# Side-chain swaps in a minibinder against a NolW-like domain

The starting design was an 83-residue helical minibinder that laid its first and third helices against the strands and loops of a NolW-like domain-containing protein from Nitrobacteraceae. Both the structures and the effects of each swap were computed, not measured.

Target sequence: MADSNASQQFIVQGDPVQSGQLSEHLQREPGVKRVAQVAPDVVILSMTQTQADRLKSTFATLVVEPDSALKPFDAD

Starting binder: SMDELRKKRIRSLIRTIKEKLEEVKRYNPKAERKFKEYLEEGIELFKNGGDLKEINKYLVRLLLNIQEFLEKARAEAKKMGLL

This is the structural model for those sequences.
């Protein structure tokens, strides 16, 4: 059961975040929201899985991962 | 490979966190020590071949916490400098 239309949070990392290339791409992705700018090259985005897949497809140097809360360190 | 890209991002995060901890230390050495302990846990998992996705998420969350601390500390310092 993939809900590719529901927005969820993704950690997005790489040089395109810092260079402005990501920002330019996002102008063509309606509904994507910047949740947090963690570092110049790291951002948290709210977007659909379909949008995340397009982002991975567009920028081979980006790491795009769902921001899941099911880690041992989150319990701290 | 994706694993090598993740390793590259993890190394970059470690470097960035270390740089930010120098600024944390100037505001609050006790907070710096606590954040450094969390960083060392992440580094140890990375050295021991831990799950790269989980290590990456951990370090991003740690960096976010550090940035939130620094934003508050910088704002407080600016407020005191205006007095």

On binder helix 3, Val60, Leu63 and Leu64 covered the target's Val38, while Arg61 paired with target Asp67. On helix 1, Arg6 and Arg9 formed salt bridges with the target's Glu65 and Asp41, respectively. Each trial altered the incumbent, meaning the best design so far. Residues belong to the binder unless marked as the target's.

## Trial 1: R9T/V60Y

The R9T/V60Y variant was predicted to bind as well as the starting design, which remained the incumbent. Thr9 still touched target Gln13 but lost the arginine's contacts with target Val63 and Asp41. Tyr60 stayed against target Ile11 and left target Val38. New links from Ser12 to target Asp41 and from Lys53 to target Glu65 may have compensated.

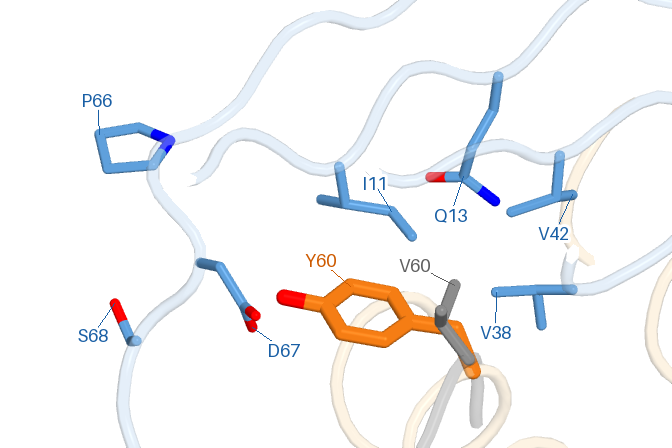
V60Y near target Ile11, Val38 and Val42, with the old side chain gray, the new one orange and target residues blue. Each close-up shows one of several predicted models, with close polar atoms joined by dashes; some don't hold up in repeat predictions, and the text doesn't count them.

## Trial 2: Y58M/R61H

Y58M/R61H brought a large gain in predicted affinity, and both helix 3 swaps were kept. Tyr58 had rested on target Phe73, whereas Met58 only grazed target Leu70. His61 replaced the salt bridge to target Asp67 with a hydrogen bond, and Lys57 gained one to the backbone of target Ser68. The compact histidine may fit this loop better, though neither swap was tested alone.

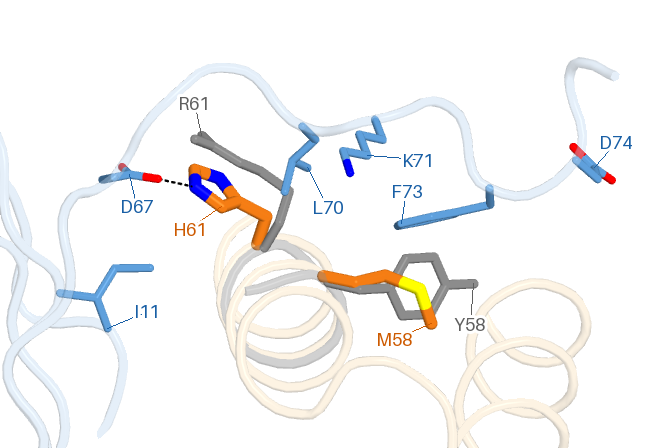
Y58M/R61H with target Asp67, Leu70 and Phe73.

## Trial 3: L13N

Introducing L13N tightened the modelled binding, and the variant became the incumbent. On helix 1, Leu13 had scarcely reached the target's Gln13 and Val42. Asn13 hydrogen-bonded to that glutamine, suggesting that its amide favors a polar partner. Arg9 also bonded to target Gln13 and Ser12 to target Asp41, while Asn56 lost its bond to the glutamine.

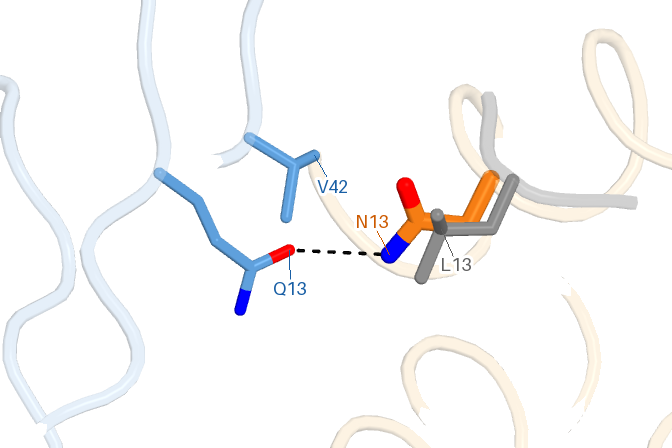
L13N beside target Gln13 and Val42.

## Trial 4: R6K

The R6K variant was predicted to be a far worse binder than the incumbent and was dropped. Lys6 preserved the salt bridge to target Glu65 and added contact with target Val63, so its own contacts do not explain the loss. The cost may lie elsewhere, since hydrogen bonds from Arg9 to target Gln13 and from Lys57 to target Ser68 disappeared.

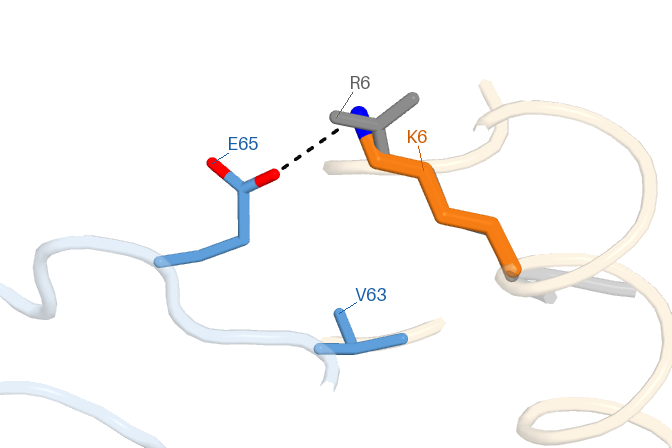
R6K with target Val63 and Glu65.

## Trial 5: Y38F

Y38F left predicted affinity about level and was not kept. Neither ring made a lasting target contact from this helix 2 position, which probably made the hydroxyl dispensable.

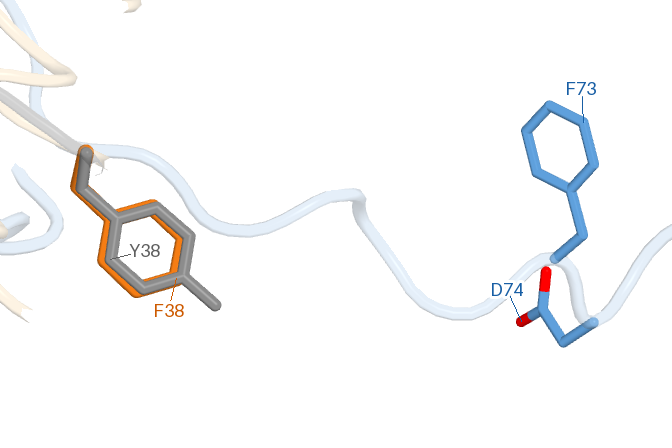
Y38F shown with target Phe73 and Asp74.

## Trial 6: R9E/K57F

With R9E/K57F, computed binding loosened, and the incumbent stood. Glu9 put a negative charge near target Asp41, turning a salt bridge into a likely repulsion. Phe57 lay against the target's Ile11 and Asp67 but could not supply the lysine's hydrogen bond to target Ser68. Asn13 also lost its bond to target Gln13. Either swap could have been responsible.

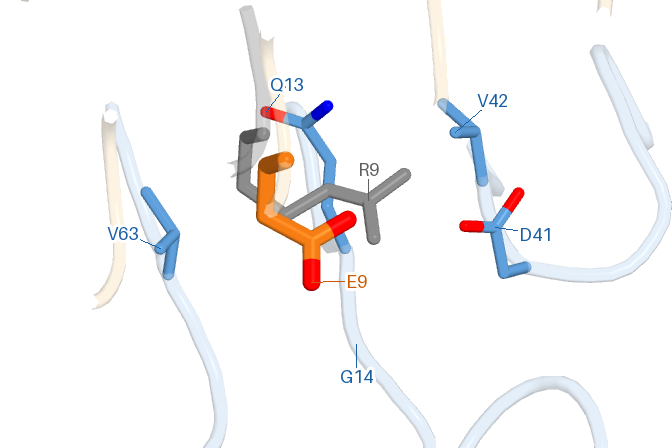
R9E among target Gln13, Asp41 and Val63.

## Trial 7: R9A/Q67N

The R9A/Q67N variant was predicted to bind better than the incumbent and replaced it. Ala9 gave up the salt bridge to target Asp41 but sat against target Gln13, hydrogen-bonding to it through the binder's backbone. On helix 3, Asn67 bonded to the backbone of target Val38, a residue Gln67 had only brushed in the incumbent.

Lys8 also paired with target Asp15, and Asn56 regained target Gln13. Shorter side chains may have let the helices settle more favorably, but the credit cannot be divided between the swaps.

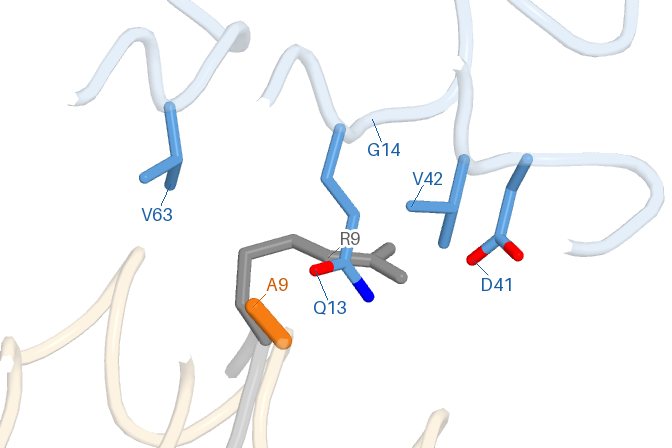
R9A with target Gln13, Gly14 and Asp41.

## Trial 8: I55T/V60K

I55T/V60K caused a large loss of predicted affinity and was discarded. Val60 had nestled among the target's Ile11, Val38 and Val42. Lys60 retained only the first of these and formed a salt bridge with target Glu65. The binder shifted, and His61 lost target Asp67. A charge probably suits this hydrophobic patch poorly, although Thr55, off the interface like the isoleucine before it, may also have unsettled helix 3.

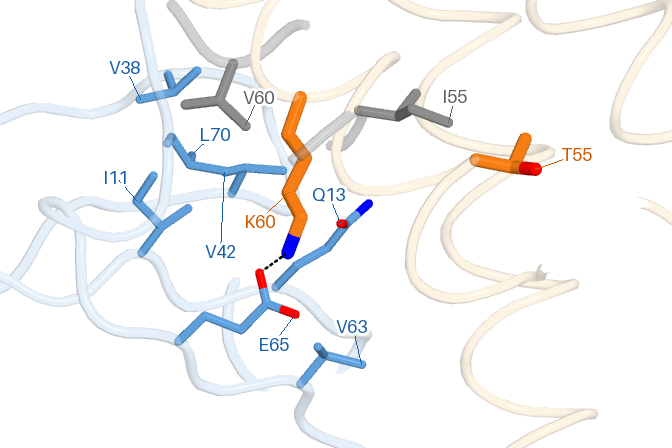
I55T/V60K with target Ile11, Val38, Val42 and Glu65.

## Trial 9: E54I

Introducing E54I held modelled binding steady, and the incumbent stayed. On helix 3, Glu54 had leaned on target Leu70, while Ile54 found no consistent partner. That contact apparently contributed little.

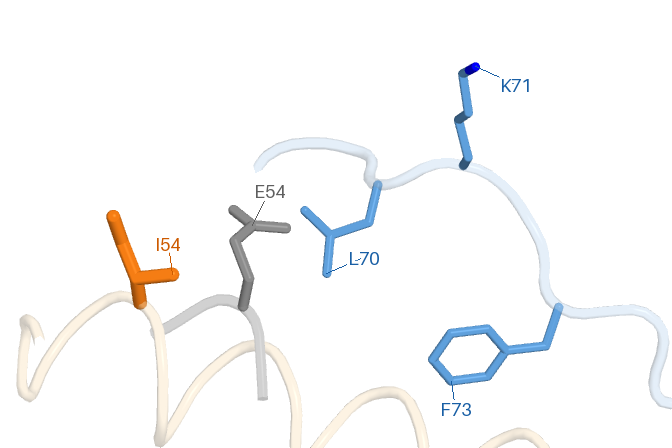
E54I shown with target Leu70, Lys71 and Phe73.

## Trial 10: E54S/K57S

The E54S/K57S variant was predicted to match the incumbent and was not adopted. Ser54 only skimmed target Leu70. Ser57 touched that leucine but lost the lysine's contact with target Ile11 and its hydrogen bonds to target Ser68, suggesting that this design could do without them.

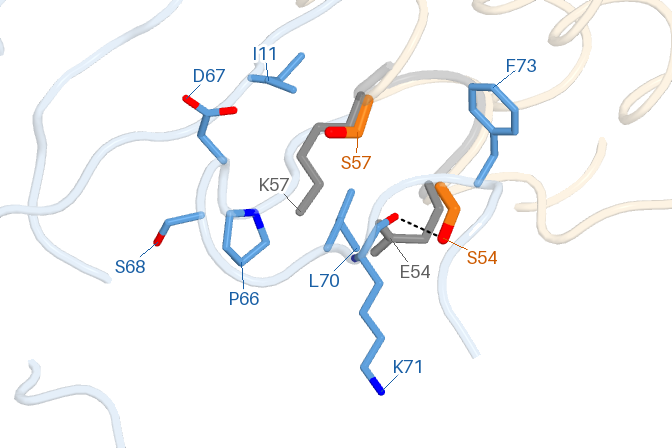
E54S/K57S with target Ile11, Ser68 and Leu70.

## Trial 11: K57Q

K57Q gave parity in predicted affinity, so Lys57 remained. Gln57 preserved the contact with target Ile11 and the hydrogen bonds to target Ser68, left target Leu70 and added a bond to target Asp67. A positive charge seemed unnecessary here.

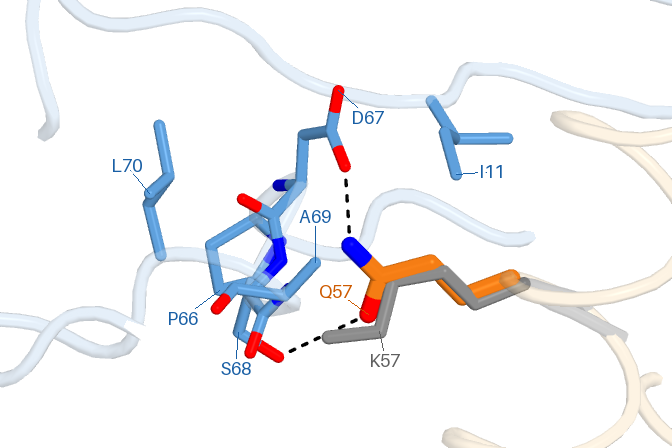
K57Q beside target Ile11, Asp67 and Ser68.

## Trial 12: I55F

With I55F, computed binding hardly changed, and the swap was set aside. Neither residue engaged the target, and helix 3 apparently accommodated the larger hydrophobic side chain.

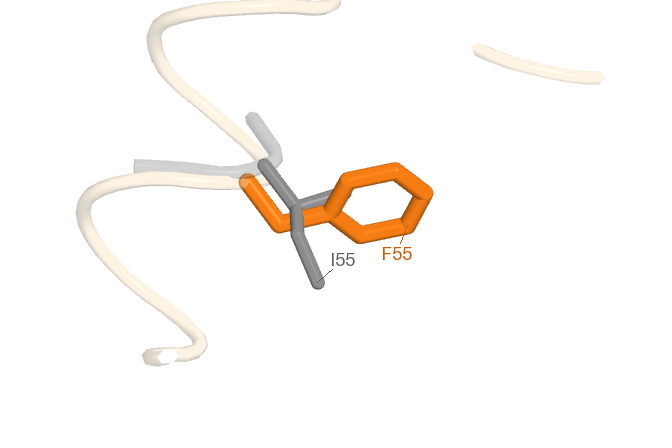
I55F, with no target residue close enough to draw.

## Trial 13: K8R/L45G

The K8R/L45G variant was predicted to be about as good a binder as the incumbent, which was retained. Arg8 lost the lysine's salt bridge to target Asp15, while position 45 on helix 2 stayed clear of the target. New contacts from Tyr38, Leu62 and Asn65 to target Phe73 may have offset the missing bridge.

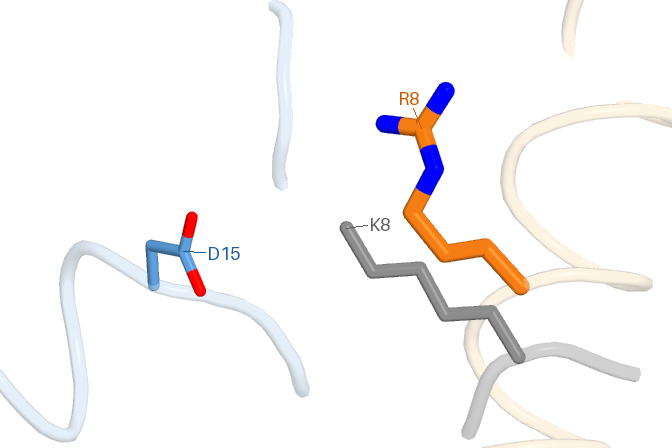
K8R shown with target Asp15.

## Trial 14: K53M/M58I

K53M/M58I left predicted affinity much the same and was not carried forward. Met53 rested on target Glu65 as Lys53 had, so that contact appeared not to need a charge. Ile58 gave up only the methionine's faint touch on target Leu70.

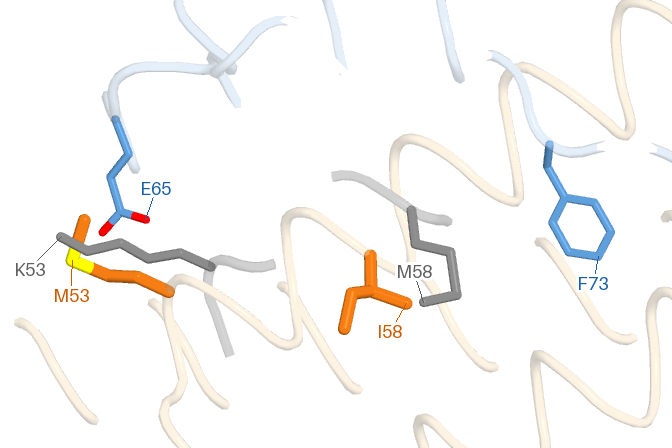
K53M/M58I with target Glu65 and Phe73.

## Trial 15: N13Y

Introducing N13Y made modelled binding far looser, and Asn13 was retained. Tyr13 lay against the target's Gln13 and Val42 without the asparagine's hydrogen bond. The bonds from Ala9 to target Gln13 and from Ser12 to target Asp41 vanished too, as did Val60's contact with target Val42. The bulky ring probably disrupted a closely fitted polar cluster.

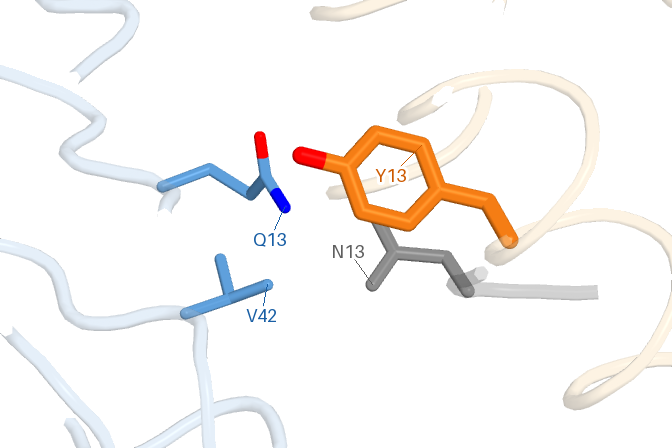
N13Y beside target Gln13 and Val42.

## Trial 16: R6H/L45K

The R6H/L45K variant was predicted to bind on a par with the incumbent and was not kept. His6 stayed on target Val63 and exchanged the salt bridge to target Glu65 for a hydrogen bond. Lys45, like the leucine, made no lasting target contact. Taken with R6K, this suggested that charge alone did not decide what suited position 6.

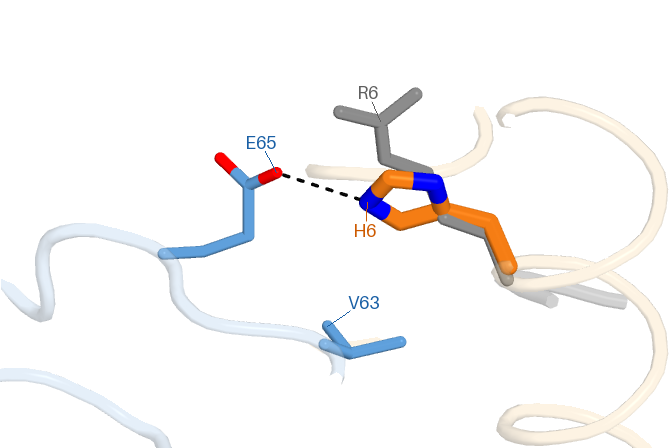
R6H with target Val63 and Glu65.

## Trial 17: M2E

M2E produced no clear change in predicted affinity, leaving the incumbent in place. At the start of helix 1, Met2 had made glancing contact with the target's Leu62 and Glu65. Glu2 instead formed a salt bridge with target Lys56, while Arg6 lost contact with target Val63. Charge pairs at an interface's rim often add little because water competes for them, which may apply here.

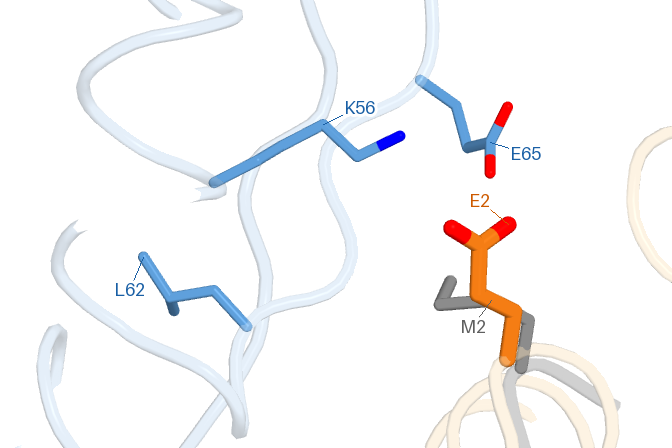
M2E with target Lys56, Leu62 and Glu65.

## The resulting design: R9A/L13N/Y58M/R61H/Q67N

The best design overall was the incumbent from trial 7. It was predicted to bind far better than the start, and its interface was modelled with confidence.

Final binder: SMDELRKKAIRSNIRTIKEKLEEVKRYNPKAERKFKEYLEEGIELFKNGGDLKEINKMLVHLLLNINEFLEKARAEAKKMGLL

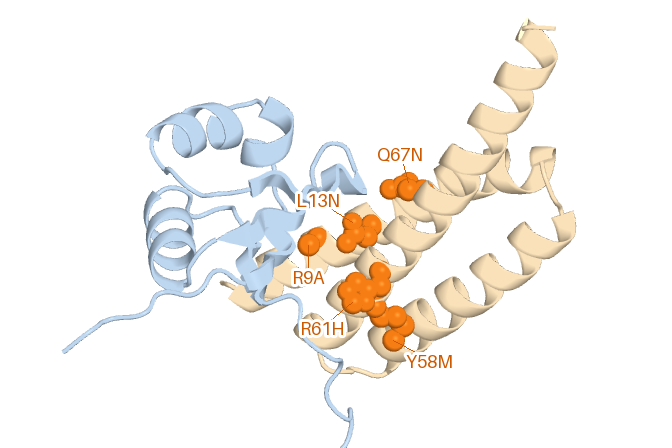
The whole final complex, with the target pale blue, the binder pale orange and the side chains of R9A/L13N/Y58M/R61H/Q67N as orange spheres.

## What this target wants from a binder

The predictions favored a hydrophobic center on helix 3, with Val60, Leu63 and Leu64 covering the patch formed by the target's Ile11, Val38, Val42 and Ile44. Compact hydrogen-bonding side chains flanked it: His61 for target Asp67 and Asn67 for the backbone of target Val38. Each arrived with a second swap, so its individual worth remained uncertain.

On helix 1, the models favored a small polar side chain at position 13, where asparagine was the only swap to help when tested alone. It joined Asn56 and the backbone of Ala9 around target Gln13, while Ser12 held target Asp41. Facing target Glu65, position 6 did well with arginine and appeared to accept histidine.

The predictions argued against lysine at position 6 and tyrosine at 13. Less directly, because the swaps were paired, they disfavored lysine at 60 and a negative charge at 9. Positions 2, 8, 38, 45, 53, 54, 55, 57 and 58 each tolerated at least one substitution with little change in expected binding.